The binder, an antibody Fv, covers a largely helical surface of a DUF4303 domain-containing protein from Erysipelothrix, together with that protein's C-terminal tail. All structures and changes in binding are predictions, not measurements.

Target: MVVSKRTAIANIKKETGLFLEENMKHFIIDNASMEFYAMAVDVNSQNGMLSISLNTDFDFKKKLLQYRIQSQNDQYNQNDAIERLKFTTNEWHYQAFASMCPLNEDLYEHYFSQNFETYLDIITACLIEFKDTEAYDMIPKCDCFSIFCKAEEEPHNISLNRIKRIEDKMVI

Starting design: VH: EVQLQQSGVELVRAGSSVKMSCKASGYIFKSHKINWVKQRPGQGLEWIGYNSIGEGDTAYNEKFKGKTTLTVDKSSSTAYMQLRSLTSEDSAVYFCARAEGWFYDDQKVYWGQGTTLTVSS VL: DIQMTQIPSSLSASLGDRVSISCRASQDDELYLNWYQQKPDGTIKLLIYFYDQLSSGVPSRFSGSGSGTDYSLTISNLEQEDIATYFCQQKDSFPATFGGGTKLEIK

Predicted starting complex, target first:
């Protein structure tokens, strides 16, 4: 193996950090009048691709109304269904507006295809560090603003538990 | 370079409370955590908990939840630990500490010089 | 909580010797394990992070190794400045926990 696992991880952190900072700065310049309730990084388990998404409360409420009108039952009046819709990034207005692979496919397959939770943990740590950047501060945020990474089809509570677990490990 | 300067030696009576400080100098990211560690004479090290300066997050080792309160003054970059209902078991050196980097990254850890607490009857 | 058992509790060796200190975790997991040095004056410094990575500025005579539950710190070519107490520490499982320490003395 030409690249060690430690070197691969260092490259992931560097590339992900640059990706988040540059793309968020560009996005916010174009969307400074908005107010966002969440930022997500979707992580593809097959190739490790990262995709950035954001949503506003206004856009969420529009989508919720659409689903309430189309529904043949009252499911979107129940809090759990509303919460699931709120954090389903495929329904967001600003979904996947930037994407990249921080590690080439061969290295991802070798180190992380059978260890995807470790990859998610690394990306989650990158998001925690991103919170220290000017790009993060530039995001117009509601009081309830949430930032997380998620696997496809992952329930939101799992994504939140991961970020807390990783924050608790970022001690001495 | 980051330095952590702790408050001086404390001699206090059993049953009272004490509050010790840990002042950070140099650049501190708002998400960085100030950790507290206890070392009793002839004993190893025990991790007490952390408080983040910017986010206000705290976490406690369950052993210390009823004994300690961790707070921060963001404007002075100073973390505080208050110990209540002091007994002789609380006599120890208390360290504050902060890490840079994490997990698989190149890690550095900065320690304060320690605050010696002696609890008298 | 993960308990860290450190052996020996004390160690006496001569200048130039090679010594090893072992640290065993109570659970069979790959651990984020650090090694710390506490000098007689009480100051503490990180030697090894992630069980085998040498911290910046630490002499290469220090090395770490291990896997699963068993880890060791090796000091080759002992020097006078190596008089200290050494602690292992895990932070993979909350709360972070330390070994009981190994006091190193040089004859």
């Amino acid at each position: 193996m030409v690249v060690s696992k430690r070197t691969a991880i260092a490259n992931i952190k560097k590339e992900t950090g640059l990706f988040l900072e540059e793309n968020m700065k560009h996005f916010i310049i174009d969307n400074a009048s908005m107010e966002f309730y969440a930022m997500a990084v979707d992580v593809n388990s097959q190739n490790g691709m990262l995709s950035i998404s954001l949503n506003t409360d206004f856009d969420f409420k529009k989508k919720l109304l659409q689903y309430r009108i189309q529904s043949q039952n009252d499911q979107y009046n129940q809090n759990d269904a509303i919460e699931r819709l709120k954090f389903t990034t495929n329904e967001w207005h600003y979904q996947a507006f930037a994407s990249m692979c921080p590690l080439n496919e061969d290295l991802y397959e070798h180190y992380f295809s059978q260890n995807f939770e470790t990859y998610l943990d690394i990306i989650t740590a990158c998001l925690i560090e991103f919170k220290d950047t000017e790009a993060y501060d530039m995001i117009p945020k509601c009081d309830c603003f949430s930032i997380f990474c998620k696997a496809e089809e992952e329930p939101h509570n799992i994504s939140l538990n991961r970020i807390k677990r990783i924050e608790d490990k970022m001690v001495i | 370079e980051v330095q952590l300067q702790q408050s001086g030696v404390e001699l206090v009576r059993a049953g009272s409370s004490v509050k010790m400080s840990c002042k950070a100098s140099g650049y501190i990211f708002k998400s960085h955590k100030i950790n507290w560690v206890k070392q009793r004479p002839g004993q190893g090290l025990e991790w007490i908990g952390y408080n983040s300066i910017g986010e206000g997050d705290t976490a406690y080792n369950e052993k210390f939840k009823g004994k300690t309160t961790l707070t921060v003054d963001k404007s002075s970059s100073t973390a505080y630990m208050q110990l209540r209902s002091l007994t002789s078991e609380d006599s120890a050196v208390y360290f504050c500490a902060r890490a840079e980097g994490w997990f698989y990254d190149d890690q550095k850890v900065y320690w304060g010089q320690g605050t010696t607490l002696t609890v008298s009857s | 909580d993960i308990q860290m058992t450190q052996i020996p509790s004390s160690l006496s060796a001569s200048l130039g010797d090679r010594v090893s200190i072992s640290c065993r975790a109570s659970q069979d997991d790959e651990l984020y394990l650090n090694w710390y040095q506490q000098k007689p004056d009480g100051t503490i410094k990180l030697l090894i992070y992630f069980y085998d990575q040498l911290s910046s500025g630490v002499p290469s005579r220090f090395s770490g190794s291990g896997s699963g539950t068993d880890y060791s710190l090796t000091i080759s070519n002992l020097e006078q400045e190596d008089i200290a107490t050494y602690f292992c520490q895990q932070k993979d499982s909350f709360p972070a926990t330390f070994g009981g320490g190994t006091k190193l003395e040089i004859k």

Numbering is sequential along each chain. Binder residues are marked heavy or light, and each trial is compared with the incumbent, the best design so far.

## Trial 1

With heavy p.Gln107Trp and light p.Tyr32Phe, predicted binding is about equal to the starting design's. Neither original residue touches the target steadily. Heavy Trp107, in CDR-H3, now meets target Met170, and light Phe32, in CDR-L1, meets target Lys169, but without net benefit. The starting design remains the incumbent.

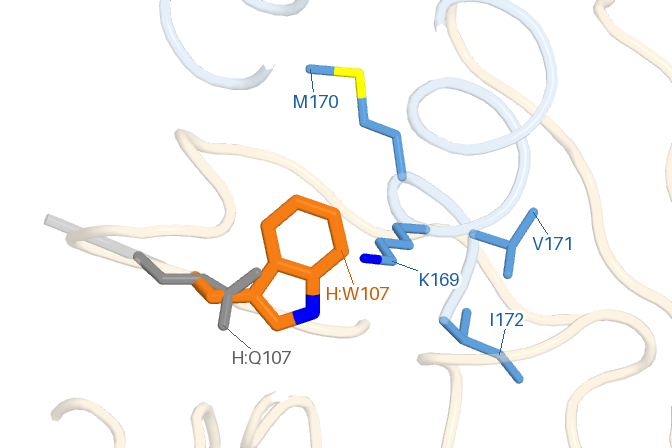
Heavy p.Gln107Trp near target Lys169 to Ile172, with the old side chain gray, the new one orange and target residues blue. Throughout, dashed lines are the polar contacts of just the one model drawn; only those that persist from model to model count as bonds in the text.

## Trial 2

Heavy p.Ser31Thr/p.Gln107Trp with light p.Tyr32Phe is a predicted improvement on the incumbent. In CDR-H1, heavy Thr31 keeps serine's hydrogen bond to target Asp132 and adds packing and a backbone hydrogen bond. Only this edit differs from trial 1, so threonine's methyl group plausibly improves the fit. Heavy Trp107 lies against target Met170 and Val171, and all three edits are carried forward.

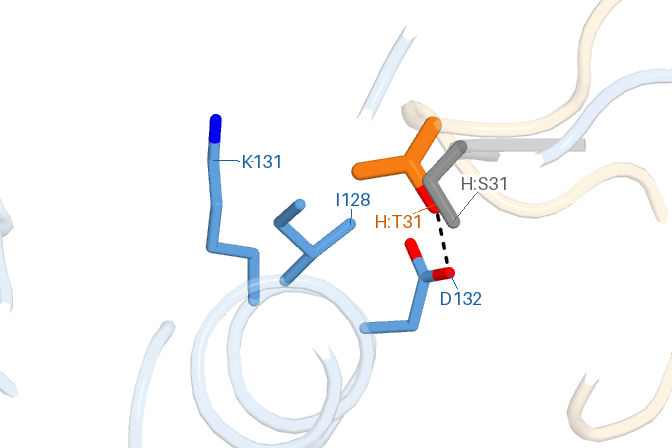
Heavy p.Ser31Thr beside target Ile128, Lys131 and Asp132.

## Trial 3

The light p.Phe50Met/p.Tyr51Leu variant's modelled grip is looser than before. In CDR-L2, light Phe50 rests against target Arg6 and light Tyr51 grazes it, whereas neither replacement holds a steady contact. Aromatic faces may suit the flat, charged end of arginine better. The edits are dropped.

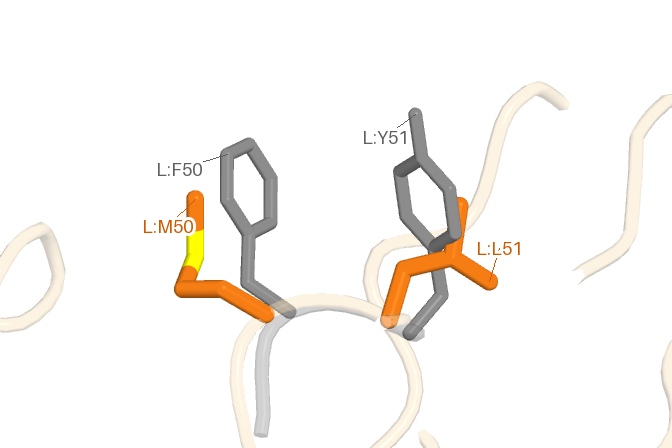
Light p.Phe50Met/p.Tyr51Leu, with the old binder laid onto the new pose and no target residue close enough to draw.

## Trial 4

The heavy p.Thr31Tyr/p.Ala97Tyr variant is predicted to bind far less tightly than the incumbent. No reliable pose emerges, so its contacts are unknown. Bulky rings could crowd target Asp132 at heavy position 31, or target Ile172 at heavy position 97. Neither edit is kept.

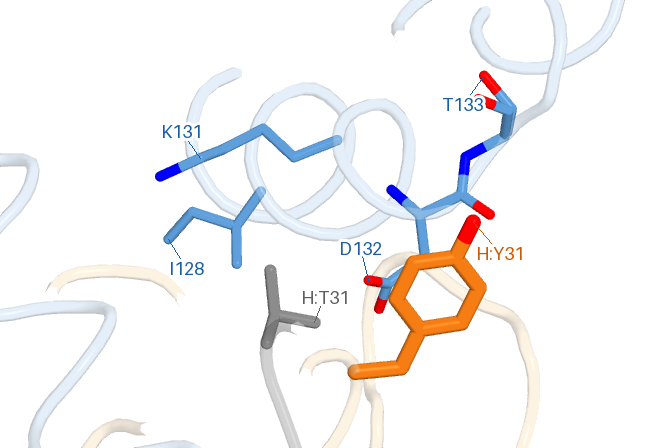
Heavy p.Thr31Tyr near target Ile128, Lys131, Asp132 and Thr133, with the variant laid onto the earlier pose.

## Trial 5

With heavy p.Phe29Asn and light p.Tyr51Gly, computed binding comes out weaker. Heavy Asn29 touches target Asp132 as phenylalanine does, while light Gly51 gives up a marginal contact with target Arg6. Such small differences do not clearly explain the result, though trial 3 also removes light Tyr51. The incumbent stands.

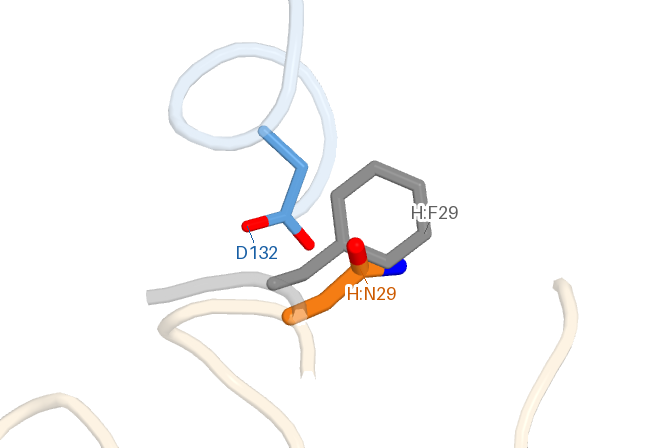
Heavy p.Phe29Asn beside target Asp132.

## Trial 6

Heavy p.Tyr104Asp with light p.Phe50Trp brings no predicted change. Heavy position 104 trades packing on target Ile9 and Ile122 for a salt bridge to target Lys13. Light Trp50 keeps target Arg6 and also reaches Ile9, while heavy Phe103 loses hydrophobic contacts. Gains and losses may cancel, and the incumbent stays.

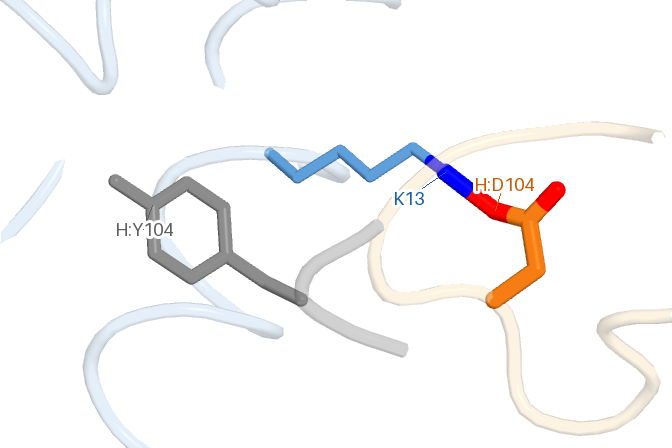
Heavy p.Tyr104Asp near target Lys13, with the old binder laid onto the new pose.

## Trial 7

The heavy p.Tyr104Phe variant's predicted grip is no tighter or looser than before. The ring still lies against target Ile9 and Ile122, suggesting that the hydroxyl contributes little here. Tyrosine is retained.

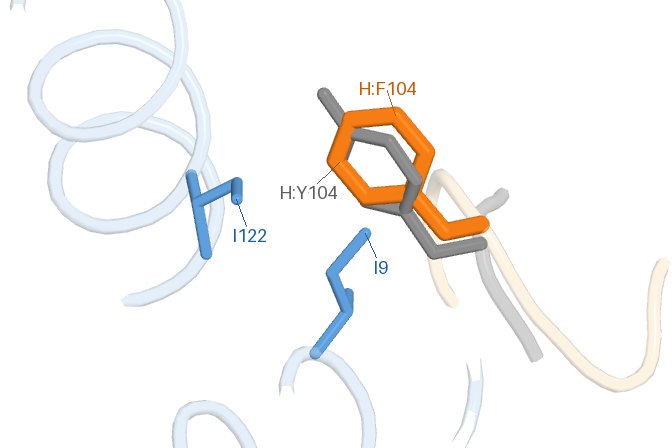
Heavy p.Tyr104Phe beside target Ile9 and Ile122.

## Trial 8

The variant with heavy p.Ala99Gly/p.Gly101Leu and light p.Ala96Pro is expected to bind far less tightly. It yields no dependable pose. In the incumbent, heavy Ala99 touches target Ile172, while heavy Gly101 and light Ala96 skim target Glu129 and Val171, respectively. Exchanging glycines and adding proline could reshape both CDR3 loops, but no single edit can be blamed. All are dropped.

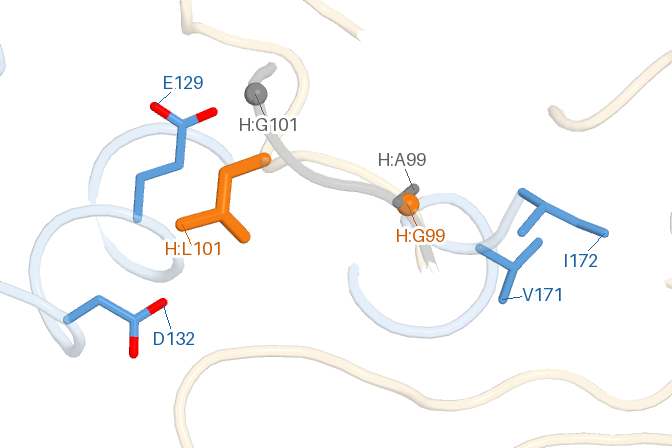
Heavy p.Ala99Gly/p.Gly101Leu near target Glu129, Asp132, Val171 and Ile172, with the variant laid onto the earlier pose.

## Trial 9

With heavy p.His32Asp/p.Trp102Phe/p.Trp107Asn, predicted binding is about equal to the incumbent's. Heavy Asp32 brings a like charge near target Asp132. Heavy Phe102 keeps target Ala125 and Glu129 but exchanges Lys13 and Cys126 for Met170, and heavy Asn107 lets go of the tail. A new salt bridge from light Glu30 to target Lys5 may compensate. The incumbent is unchanged.

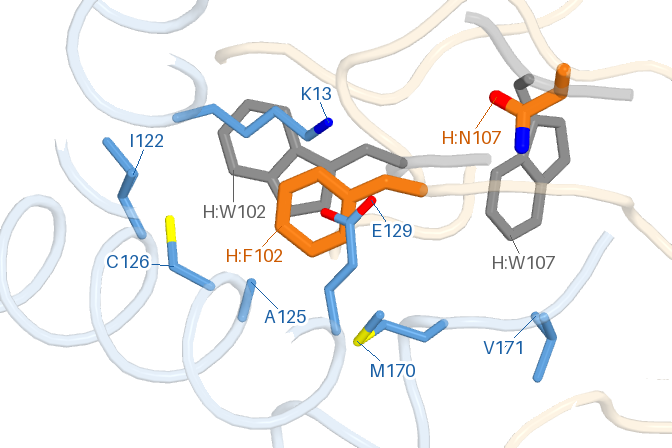
Heavy p.Trp102Phe/p.Trp107Asn near target Lys13, Ala125, Cys126, Glu129, Met170 and Val171.

## Trial 10

Heavy p.Phe29Lys/p.Ala99Asn is a computed improvement. Heavy Lys29 preserves the contact with target Asp132. Where heavy Ala99 only touches target Ile172, asparagine also meets Val171 and hydrogen-bonds to the backbone of Met170 and Ile172. Heavy Lys33 gains bonds to the backbone of target Glu167 and Met170. Satisfying these polar groups probably helps, although the edits are not tested separately. Both are carried forward.

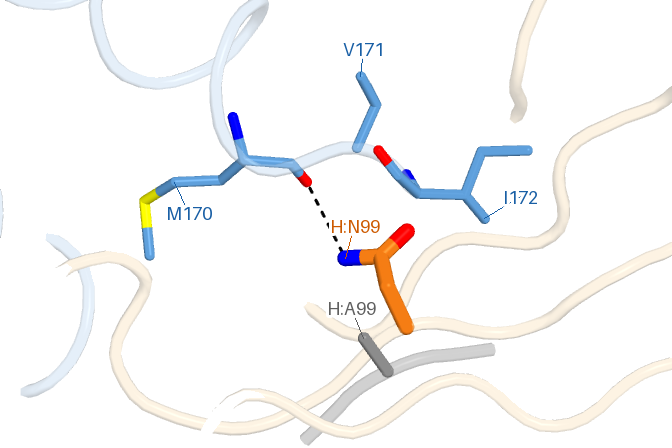
Heavy p.Ala99Asn beside target Met170, Val171 and Ile172.

## Trial 11

The heavy p.Trp102Asn/p.Phe103Pro variant's predicted grip is tighter than before. Heavy Asn102 sheds tryptophan's contacts with target Ile122, Ala125 and Cys126 but hydrogen-bonds to Glu129. Heavy Pro103 retains only target Met170, while heavy Tyr104 gains target Asp121 and Ala125. A less bulky, stiffer CDR-H3 may seat better. This variant becomes the incumbent.

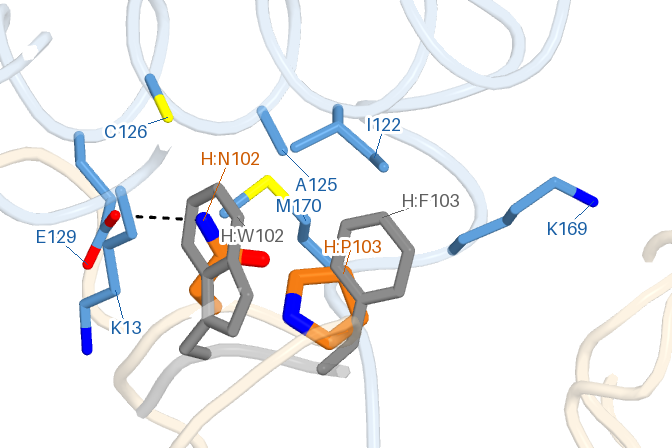
Heavy p.Trp102Asn/p.Phe103Pro near target Lys13, Ala125, Glu129 and Met170.

## Trial 12

The light p.Asp92Thr variant is predicted to bind about as tightly as the incumbent. This CDR-L3 position loses its salt bridge to target Lys169 but keeps its backbone hydrogen bond, so the charge appears dispensable. Aspartate stays.

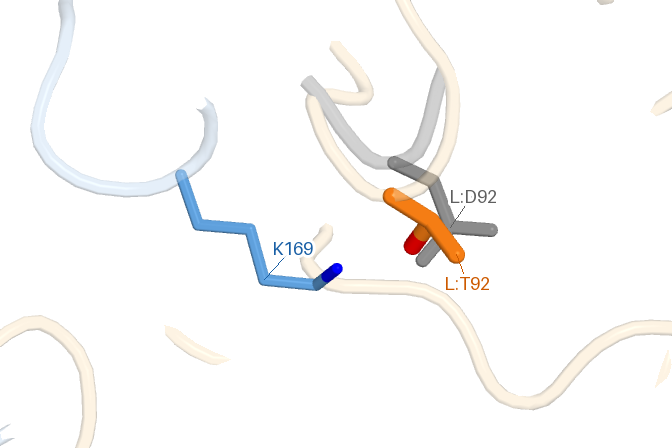
Light p.Asp92Thr beside target Lys169.

## Trial 13

With heavy p.Asn99Leu, modelled binding comes out far weaker. Leucine touches target Met170, Val171 and Ile172, but its side chain cannot replace asparagine's hydrogen bonds, and heavy Lys33 also loses its bonds to the target backbone. At similar size, polarity evidently matters more here than added hydrophobic contact. Asparagine is retained.

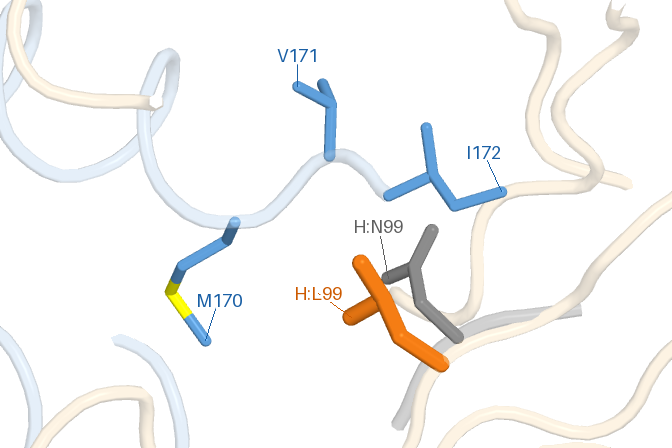
Heavy p.Asn99Leu beside target Met170, Val171 and Ile172.

## Trial 14

Heavy p.Thr31Glu/p.Pro103Gln is a large predicted regression. Heavy Glu31 forfeits threonine's hydrogen bonds and sits near the like charges of target Asp132 and Asp137, while heavy Lys30 loses contacts. Heavy Gln103 keeps target Met170 and adds a backbone hydrogen bond to target Glu129. Repulsion is a likely cause, though losing proline may contribute. Both edits are dropped.

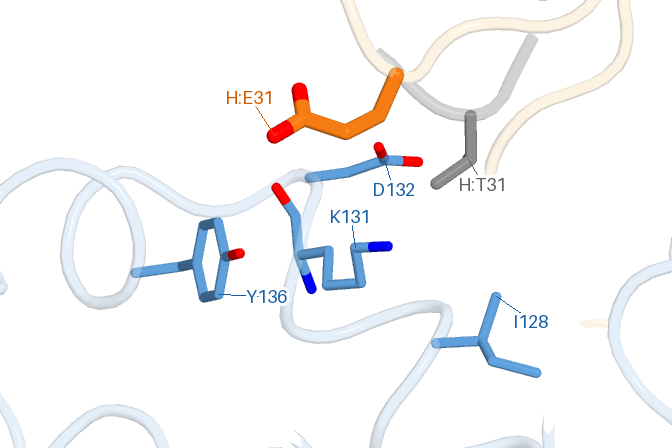
Heavy p.Thr31Glu near target Ile128, Lys131, Asp132 and Tyr136.

## Trial 15

The light p.Ala96Val variant's computed grip is tighter than before. Alanine grazes target Ile172 and valine grazes Val171, so direct contact does not explain the gain. Elsewhere, heavy Pro103 and light Lys91 gain contacts with target Lys169, and light Glu30 pairs with target Arg165, while some contacts with Ile172 lapse. Valine may reposition the tail indirectly, and it is carried forward.

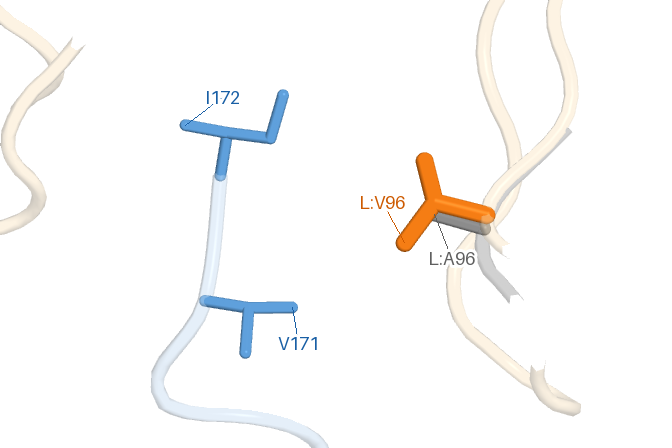
Light p.Ala96Val near target Val171 and Ile172.

## Trial 16

The variant with heavy p.Gly101Ser and light p.Gln53Arg is predicted to bind far less tightly. Heavy Ser101, like glycine, only skims target Glu129, but heavy Asp105 and Asp106 lose contacts with target Ala10 and Lys13, respectively. Light Arg53 nearly loses glutamine's contact with target Arg6. Charge repulsion, an altered CDR-H3 backbone, or both could be responsible. The incumbent stands.

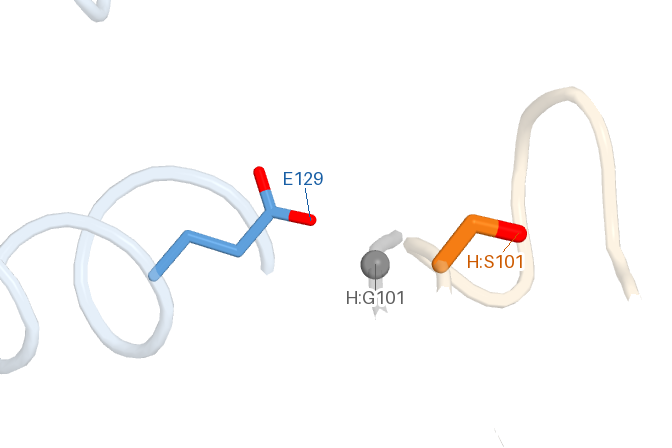
Heavy p.Gly101Ser near target Glu129.

## Final design and target preferences

The best design is that of trial 15, with heavy p.Phe29Lys/p.Ser31Thr/p.Ala99Asn/p.Trp102Asn/p.Phe103Pro/p.Gln107Trp and light p.Tyr32Phe/p.Ala96Val. Its interface is modelled with confidence, and its predicted binding is far stronger than the starting design's.

Final design: VH: EVQLQQSGVELVRAGSSVKMSCKASGYIKKTHKINWVKQRPGQGLEWIGYNSIGEGDTAYNEKFKGKTTLTVDKSSSTAYMQLRSLTSEDSAVYFCARNEGNPYDDWKVYWGQGTTLTVSS VL: DIQMTQIPSSLSASLGDRVSISCRASQDDELFLNWYQQKPDGTIKLLIYFYDQLSSGVPSRFSGSGSGTDYSLTISNLEQEDIATYFCQQKDSFPVTFGGGTKLEIK

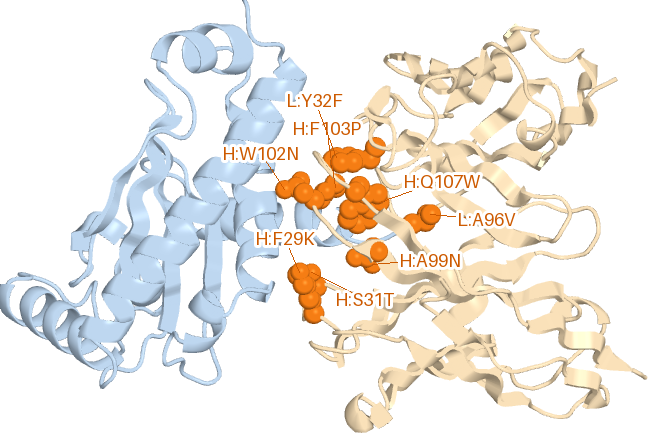
The final complex, with the target pale blue, the binder pale orange and side chains that differ from the start as orange spheres.

The predictions favor holding the target's tail, Lys169 to Ile172, by both backbone and side chains. Heavy Asn99, heavy Lys33 and light Lys91 supply hydrogen bonds, heavy Trp47, Tyr50 and Trp107 supply packing, and valine is preferred to alanine at light position 96.

At target Asp132, they favor a small hydroxyl side chain, heavy Thr31, with heavy Lys30 pairing with target Asp137. Across the helices, they favor heavy Asn102 and Pro103 together, with acidic heavy Asp105 and Asp106 facing target Lys13. Heavy position 104 and the charge at light position 92 appear more permissive.

Leucine at heavy position 99 is the clearest thing to avoid. On weaker evidence from combined edits, the predictions also disfavor bulk or negative charge at heavy position 31, replacing heavy Gly101, and removing aromatic rings or adding positive charge near target Arg6.